Scientist: A lone tryptophan sits on a strand of our target, an Amphi-Trp domain-containing protein from Chloroflexota, at a site built from both strands and helices. The binder is a nanobody, numbered sequentially along its chain.

The target sequence is MSTKSELNLKGKSVKDQLLAVEEILKSITKTNSVEILTNEELLVKYIPPKAIEMKIKIKFKYKDDVWRITLERE

The starting nanobody is QVQLVESGGGLVQPGGSLRLSCAASGFILIITAMGWYRQAPGKQRELVARFEVLEPPTYADSVKGRFTISGDNAKNTVYLQMNSLKPEDTAVYYCNALGFPRVEDSELYYYWGQGTQVTVSS

This is the structural model for those sequences.
């Protein structure tokens, strides 16, 4: 059984968004997935290399200047 | 689509220096990592240096202290400064980027350049 959660980071400082992402990446298991909303392109550039190292699948949706990043373990 | 273009290769004497450049061109691409790989005749392609957003660069042990990767995020350009060159550095050097297009649905891709020859020989 899988769970999916959504975390809206829009409006937080870049530093707080980066800290939240590091925590999220550590929390991903085979039984959950996380969807991140952000308007910070720095976050979008930061996440992919780390997801690959941790064997986390990543998908991107972009609409209305907002990124939706889906993370789930392979 | 996206093109990676390497420049700066050539023939140099041992102990010499070269500076390689790699620029992404074409259209809008979000680049999350860039780096340099090399391949000598009869060998597998190996990582030389890698630049990731917000991380210190990483280097192959054989080039540490001699090579320096740097970047210009505004131009989607990465450089490789190669000092104290040795004959064993002779190879084709390839630029590599990890990225994806700014579109409604996208996924990561690895992009490669055509390569630039570096020859270190007396």
């Amino acid at each position: 059984m899988s769970t999916k959660s959504e975390l809206n980071l829009k409006g937080k400082s870049v530093k707080d968004q980066l800290l939240a992402v590091e925590e999220i990446l550590k929390s991903i298991t085979k039984t959950n997935s996380v969807e991140i909303l952000t308007n910070e392109e720095l976050l979008v550039k930061y996440i992919p290399p780390k997801a690959i190292e941790m064997k986390i699948k990543i998908k991107f949706k972009y609409k209305d200047d907002v990124w939706r990043i889906t993370l789930e373990r392979e | 689509q996206v093109q990676l273009v390497e420049s700066g290769g050539g023939l140099v004497q041992p102990g010499g220096s070269l500076r390689l450049s790699c620029a992404a061109s074409g259209f809008i691409l979000i680049i999350t990592a860039m780096g340099w790989y090399r391949q000598a005749p009869g060998k597998q392609r190996e990582l030389v240096a890698r630049f990731e957003v917000l991380e210190p660069p990483t280097y192959a042990d054989s080039v540490k202290g001699r090579f320096t990767i740097s970047g210009d995020n505004a131009k989607n350009t990465v450089y490789l400064q190669m000092n104290s060159l040795k004959p064993e550095d002779t190879a084709v050097y390839y630029c590599n980027a990890l990225g994806f297009p700014r579109v409604e649905d996208s996924e990561l891709y690895y992009y490669w350049g055509q390569g630039t020859q570096v020859t270190v020989s007396s």

Colleague: That tryptophan is the target's W67. The nanobody's CDR1 and CDR3 both reach it, while CDR2 lies against the helical part of the site. Every structure and outcome here is computed, and none has been confirmed by experiment.

Scientist: Tell me whether E52->G with L108->I leaves the nanobody binding better or worse than the starting design.

Colleague: Worse, by prediction. In CDR2, E52 rests on target P49, and glycine gives that up. In CDR3, L108 nestles among target P48, I52, I58 and F60, while isoleucine reaches only P48 and F60. Its different branching may suit this hollow less well, though either loss could matter. The starting design remains the current lead.

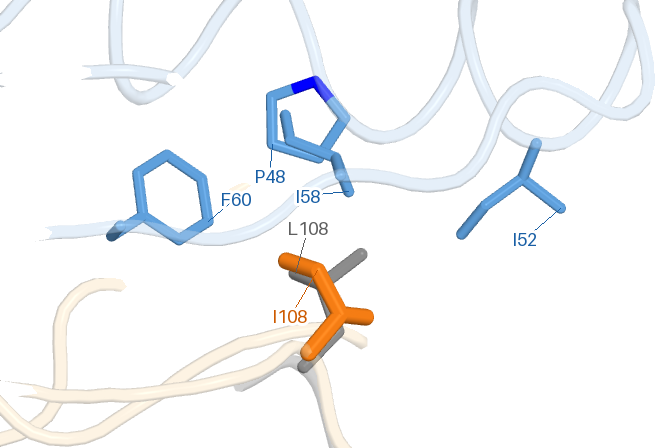
L108->I beside target P48, I52, I58 and F60, with the old side chain gray, the new one orange and target residues blue. Dashes in these pictures mark polar contacts in a single prediction; some don't hold up in repeat predictions, and the text doesn't count them.

Scientist: Does the mutant with S106->R and Y110->N retain, exceed or fall short of the current lead's binding?

Colleague: It is predicted to fall far short. S106 forms a backbone hydrogen bond with target F60, which arginine merely grazes, and position 110 loses its faint touch on target I52. Binder E104 also loses its backbone bond to target Y62, and binder R102 leaves target Y62 and W67. CDR3 seems to peel away from the strand.

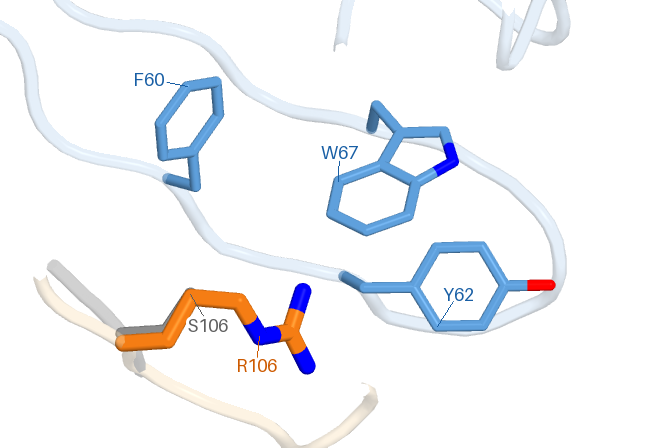
S106->R with target F60, Y62 and W67.

Scientist: Would A33->K with L108->G be a step backward?

Colleague: Yes, expected binding worsens sharply, and no reliable bound arrangement emerges. Glycine removes the side chain that fills the hollow by target I58 and F60. Lysine puts a long, charged chain in CDR1 where alanine just brushes target P49. Either could be responsible.

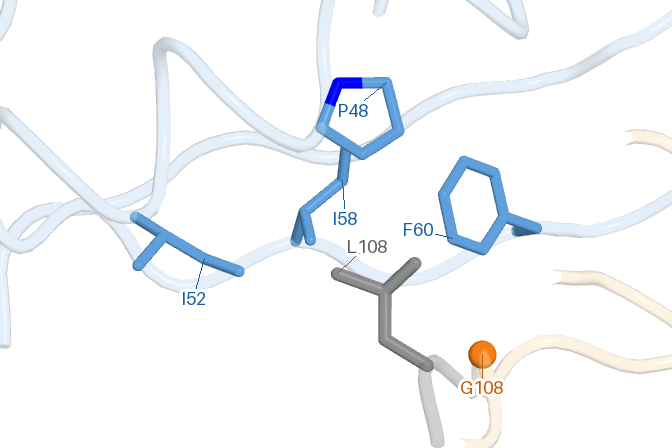
L108->G overlaid on the earlier pose, with target P48, I52, I58 and F60.

Scientist: Say whether V53->P with Y109->P raises binding.

Colleague: It doesn't; predicted binding drops steeply, leaving the docking uncertain. V53 in CDR2 leans on target K45, while Y109 in CDR3 has no lasting contact. Proline restricts the backbone and cannot donate a backbone hydrogen bond, so either loop may be distorted.

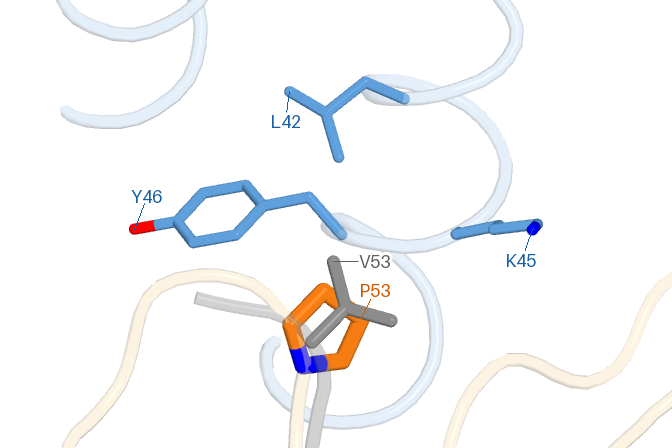
V53->P with target L42, K45 and Y46.

Scientist: How would you tag F100->K with E107->Y: better, worse or tie?

Colleague: Much worse in the prediction, with no convincing complex. F100 in CDR3 sits against target V44, F60 and W67, a greasy patch where lysine's charge would probably be costly to bury. E107 has no regular partner, but its replacement could contribute too.

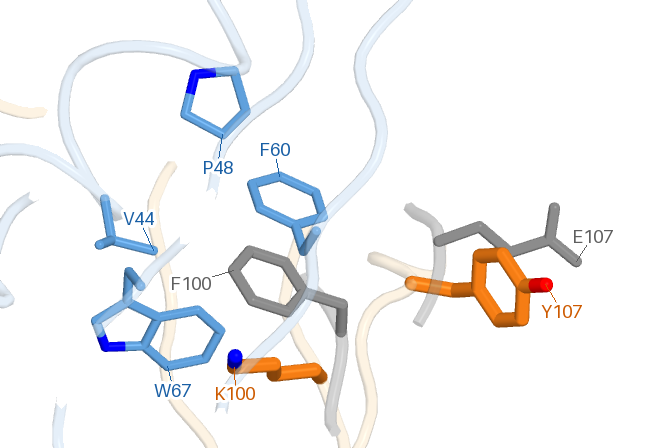
F100->K and E107->Y overlaid on the earlier pose, with target V44, P48, F60 and W67.

Scientist: Is binding better or worse with E52->S and P101->R?

Colleague: Neither; predicted binding looks about equal. Serine still rests on target P49, suggesting that this contact needs no negative charge. Arginine skims target W67, where proline makes no steady contact, and binder D105 slips off target K61. The current lead stays.

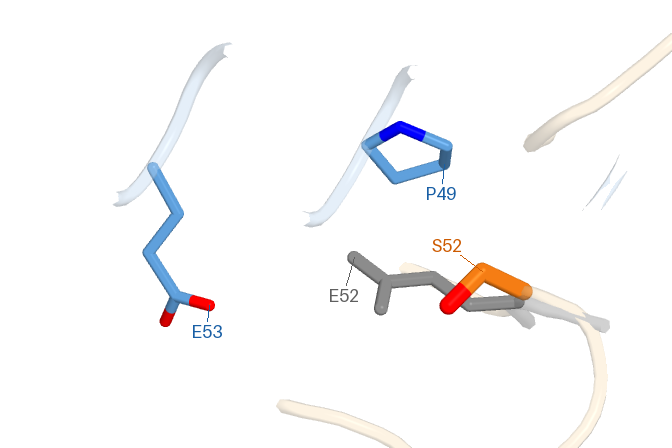
E52->S with target P49 and E53.

Scientist: Does L98->Q with F100->D hold on to the current lead's binding, beat it or fall short?

Colleague: It falls well short in the model and finds no dependable fit. L98 in CDR3 covers target P49 and I52, and F100 covers target V44, F60 and W67. An amide and a carboxylate both favor water, so they plausibly make poor partners for these nonpolar surfaces.

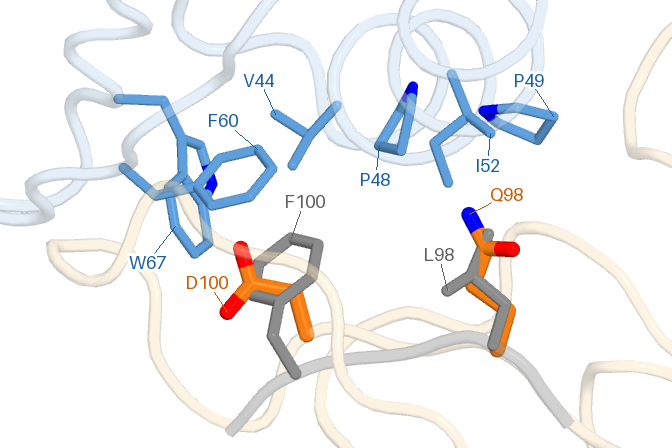
F100->D and L98->Q overlaid on the earlier pose, with target V44, P48, P49, I52, F60 and W67.

Scientist: Would I30->T with L108->H set the binder back?

Colleague: Yes, predicted binding is far weaker, and the nanobody's placement becomes unclear. I30 in CDR1 lies against target K45 and W67, and threonine offers them less hydrocarbon. Histidine brings a polar ring into the hollow that L108 fills. Both reduce nonpolar character, so I can't separate their effects.

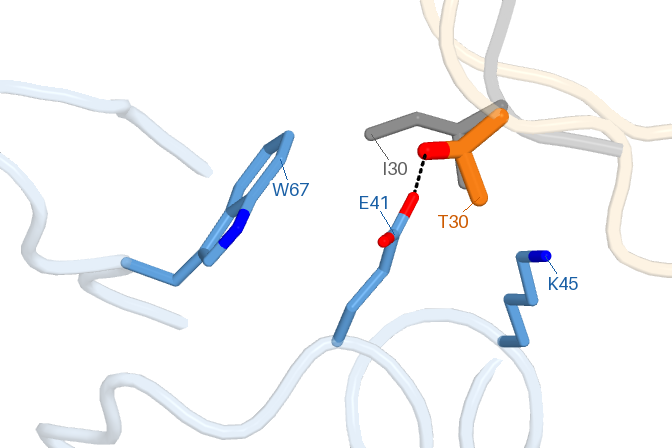
I30->T with target E41, K45 and W67.

Scientist: Do R50->V and D105->T together raise binding?

Colleague: They don't; computed binding is flat. R50 in CDR2 only brushes target P49, and valine loses that touch. D105 in CDR3 rests against target K61, while threonine just grazes it and target F60. These look like peripheral contacts. Neither replacement is carried forward.

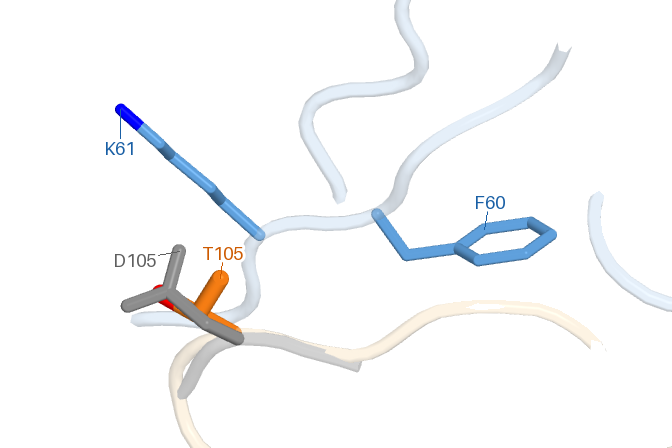
D105->T with target F60 and K61.

Scientist: Better, worse or tie for T32->D with S106->Q?

Colleague: Worse by a wide predicted margin, without a trustworthy pose. T32 in CDR1 tucks against target K45, P48 and P49, where aspartate may be too enclosed despite the nearby lysine. Glutamine could in principle keep the backbone bond from S106 to target F60, but its bulk may interfere.

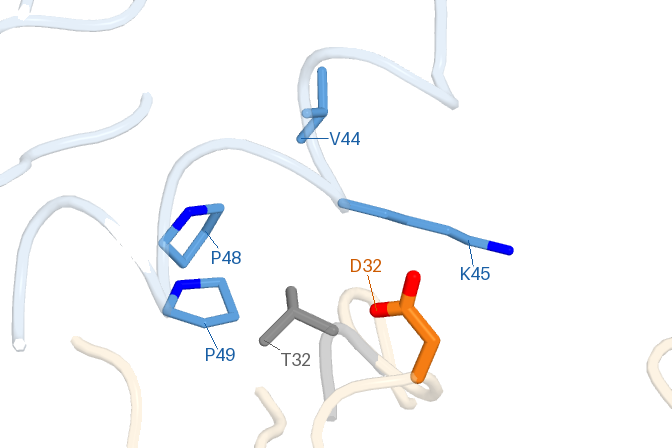
T32->D overlaid on the earlier pose, with target V44, K45, P48 and P49.

Scientist: Tell me which way binding goes with T32->A and Y109->H.

Colleague: It gets better, according to the prediction. Alanine keeps threonine's contacts with target K45, P48 and P49, and neither residue at 109 steadily touches the target. The contacts therefore don't explain the gain. A small side chain without a hydroxyl may sit more easily by the prolines, but neither replacement is tested alone. This mutant becomes the current lead.

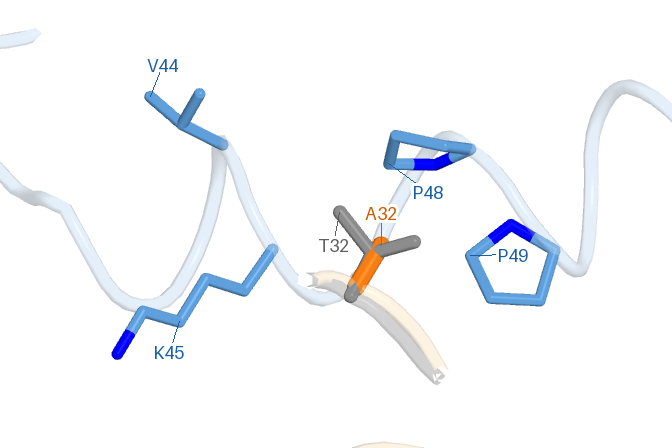
T32->A with target V44, K45, P48 and P49.

Scientist: Against that lead, does L98->E with S106->D retain, exceed or fall short?

Colleague: Its expected binding falls far short, with no settled docking. L98 now spans target P48, P49 and I52, none of whose side chains can balance a glutamate. Aspartate adds another negative charge where binder S106 pairs with the backbone of target F60.

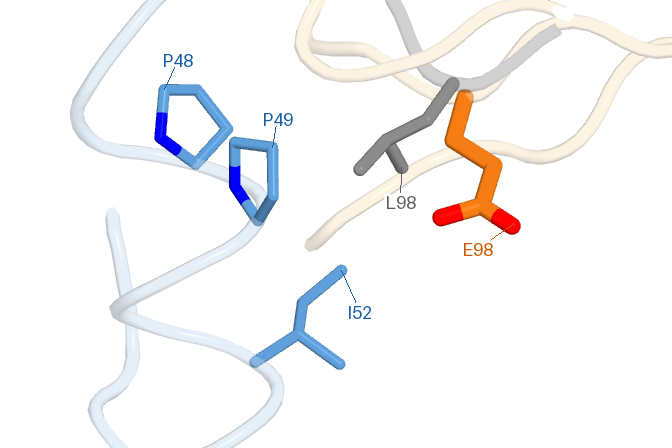
L98->E overlaid on the earlier pose, with target P48, P49 and I52.

Scientist: Would I30->L with S106->D be a step backward?

Colleague: Yes, a large one in the prediction, and the pose is again uncertain. Leucine preserves the greasiness of I30 beside target K45 and W67, though it changes the shape. S106->D appears in both this mutant and the previous one, making disturbed pairing with target F60 a reasonable suspect without clearing leucine.

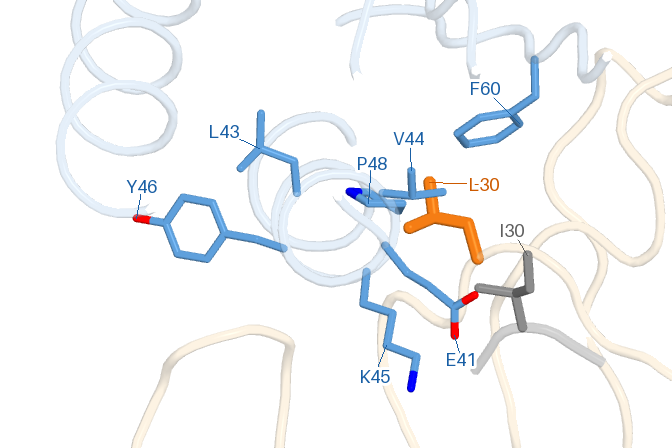
I30->L overlaid on the earlier pose, with nearby target residues including V44, K45 and F60.

Scientist: Say whether L98->K with D105->V strengthens binding.

Colleague: It doesn't; modelled binding plunges, and no credible arrangement appears. D105 only grazes target F60 and K61 in the current lead, so I suspect the lysine facing target P48, P49 and I52. Neutral polar, negative and positive replacements at 98 all accompany large losses, consistent with a need for hydrocarbon there.

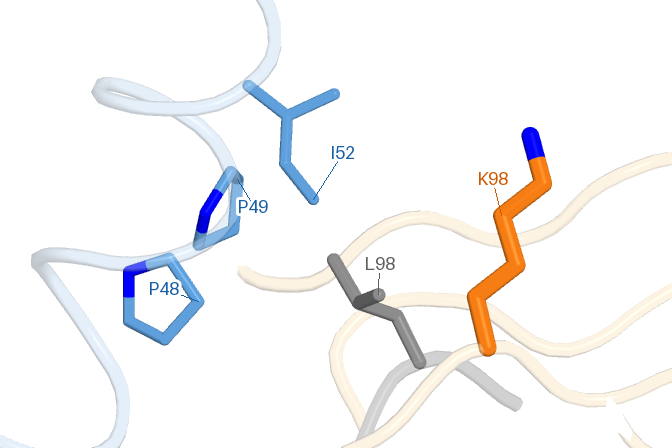
L98->K with target P48, P49 and I52.

Scientist: Which tag fits I28->G with F100->I: better, worse or tie?

Colleague: Better, as predicted binding goes. Isoleucine keeps phenylalanine's contacts with target V44, F60 and W67 and adds target P48, while binder I30 gains target V44. A more compact nonpolar side chain may let the loops settle closer. Position 28 in CDR1 has no lasting contact either way, but glycine could help by freeing the loop. Both replacements enter the current lead.

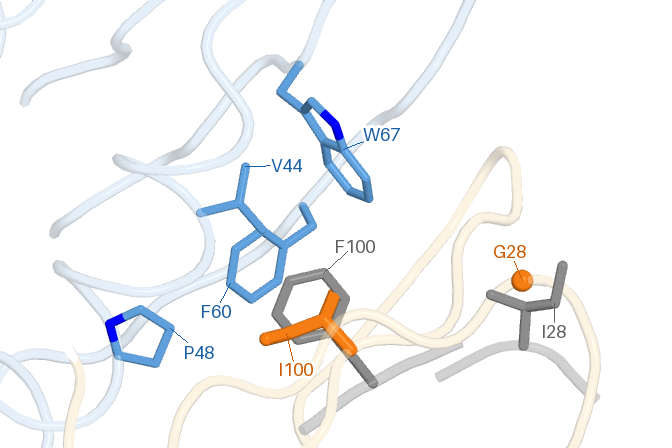
F100->I and I28->G with target V44, P48, F60 and W67.

Scientist: Do A32->L and I100->W leave binding better or worse?

Colleague: Far worse, the model predicts, with no clear way to dock. A32 fits against target K45, P48 and P49, and I100 among target V44, P48, F60 and W67. Both replacements are hydrophobic but larger, and both positions border target P48, so crowding is a plausible cause.

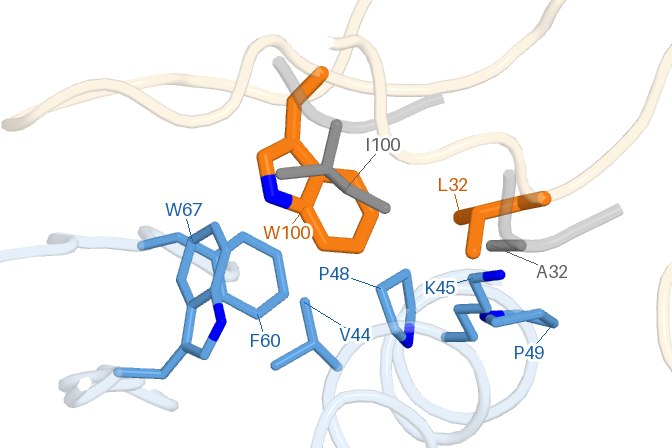
I100->W and A32->L with target V44, K45, P48, P49, F60 and W67.

Scientist: Does L54->R with I100->K match, exceed or fall short of the current lead?

Colleague: It falls a long way short in predicted binding and lacks a reliable pose. L54 in CDR2 lies on target L18, L42 and Y46, a nonpolar patch in the helical region. This mutant puts positive charge both there and in the patch by target W67, and either could be disruptive.

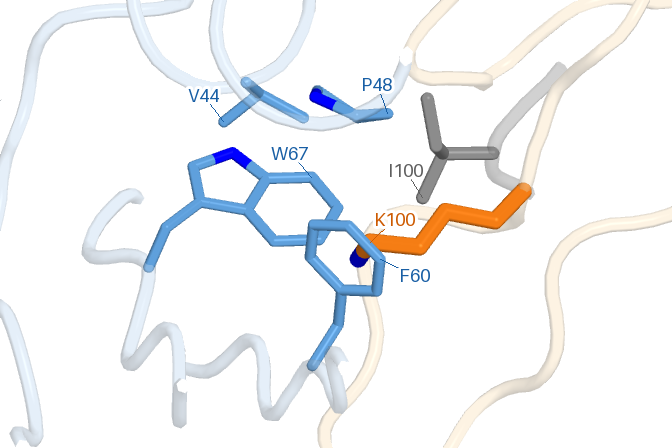
I100->K overlaid on the earlier pose, with target V44, P48, F60 and W67.

Scientist: Would we lose ground with I30->T and A32->F?

Colleague: Yes, expected binding worsens greatly, and the placement is doubtful. I30 now touches target E41, V44, K45 and W67, which threonine would probably cover less well. Phenylalanine must fit where alanine meets target K45, P48 and P49, echoing the possible crowding with leucine.

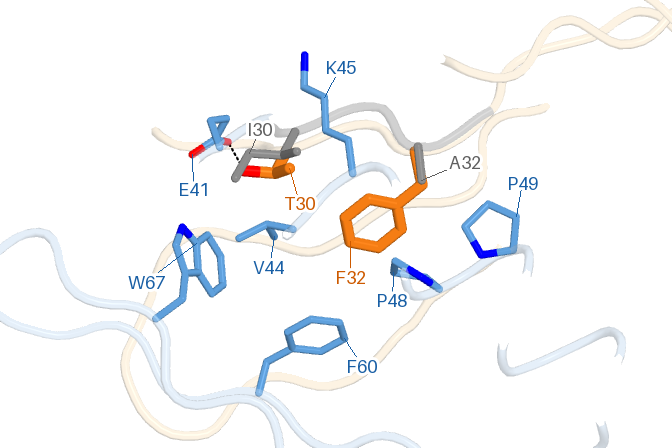
A32->F and I30->T with target E41, V44, K45, P48, P49, F60 and W67.

Scientist: Does E52->D with I100->Y raise binding?

Colleague: It doesn't; it lowers predicted binding. Aspartate keeps the contact with target P49. Tyrosine still touches target V44, F60 and W67 and adds a hydrogen bond to the V44 backbone, but it loses target P48. Binder D105 also loses the salt bridge it makes with target K61 in the current lead. The new bond apparently doesn't make up for the other changes.

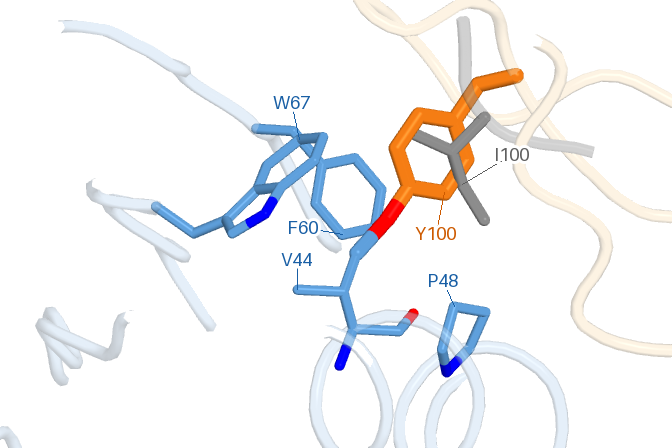
I100->Y with target V44, P48, F60 and W67.

Scientist: Which design comes out best overall?

Colleague: The one carrying I28->G, T32->A, F100->I and Y109->H. It is predicted to bind far better than the start, with a confidently modelled interface.

Its sequence is QVQLVESGGGLVQPGGSLRLSCAASGFGLIIAAMGWYRQAPGKQRELVARFEVLEPPTYADSVKGRFTISGDNAKNTVYLQMNSLKPEDTAVYYCNALGIPRVEDSELHYYWGQGTQVTVSS

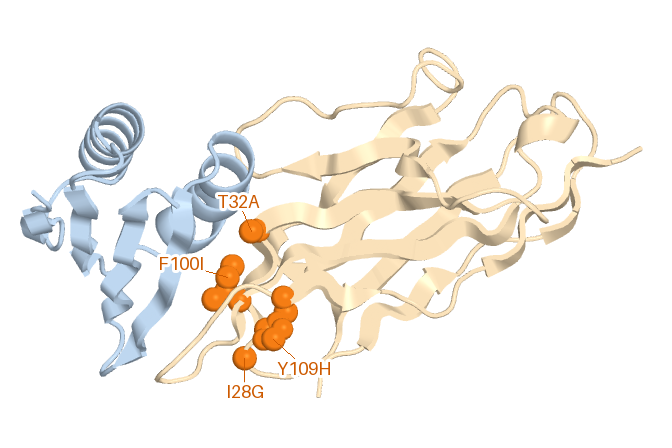
The whole final complex, with the target pale blue, the binder pale orange and side chains that differ from the start as orange spheres.

Scientist: So what does this target want from a binder?

Colleague: The predictions favor closely fitted nonpolar side chains. Binder I30 and I100 cover the patch around target V44 and W67, L98 covers target P48, P49 and I52, L108 fills the hollow by target I58 and F60, and L54 meets target L18, L42 and Y46. Position 32 does best small, beside the target's two prolines.

They also favor keeping CDR3 paired with the target strand, through backbone bonds from binder E104 to target Y62 and from a small S106 to target F60. Salt bridges join binder R102, E55 and D105 to target E41, K50 and K61, respectively, though position 105 shows some tolerance, as does 52.

Since every mutant pairs two replacements, the cautions are inferences. The predictions argue against charged or polar groups on the greasy patches, bulk at 32 or 106, tryptophan or tyrosine at 100, and prolines at 53 and 109.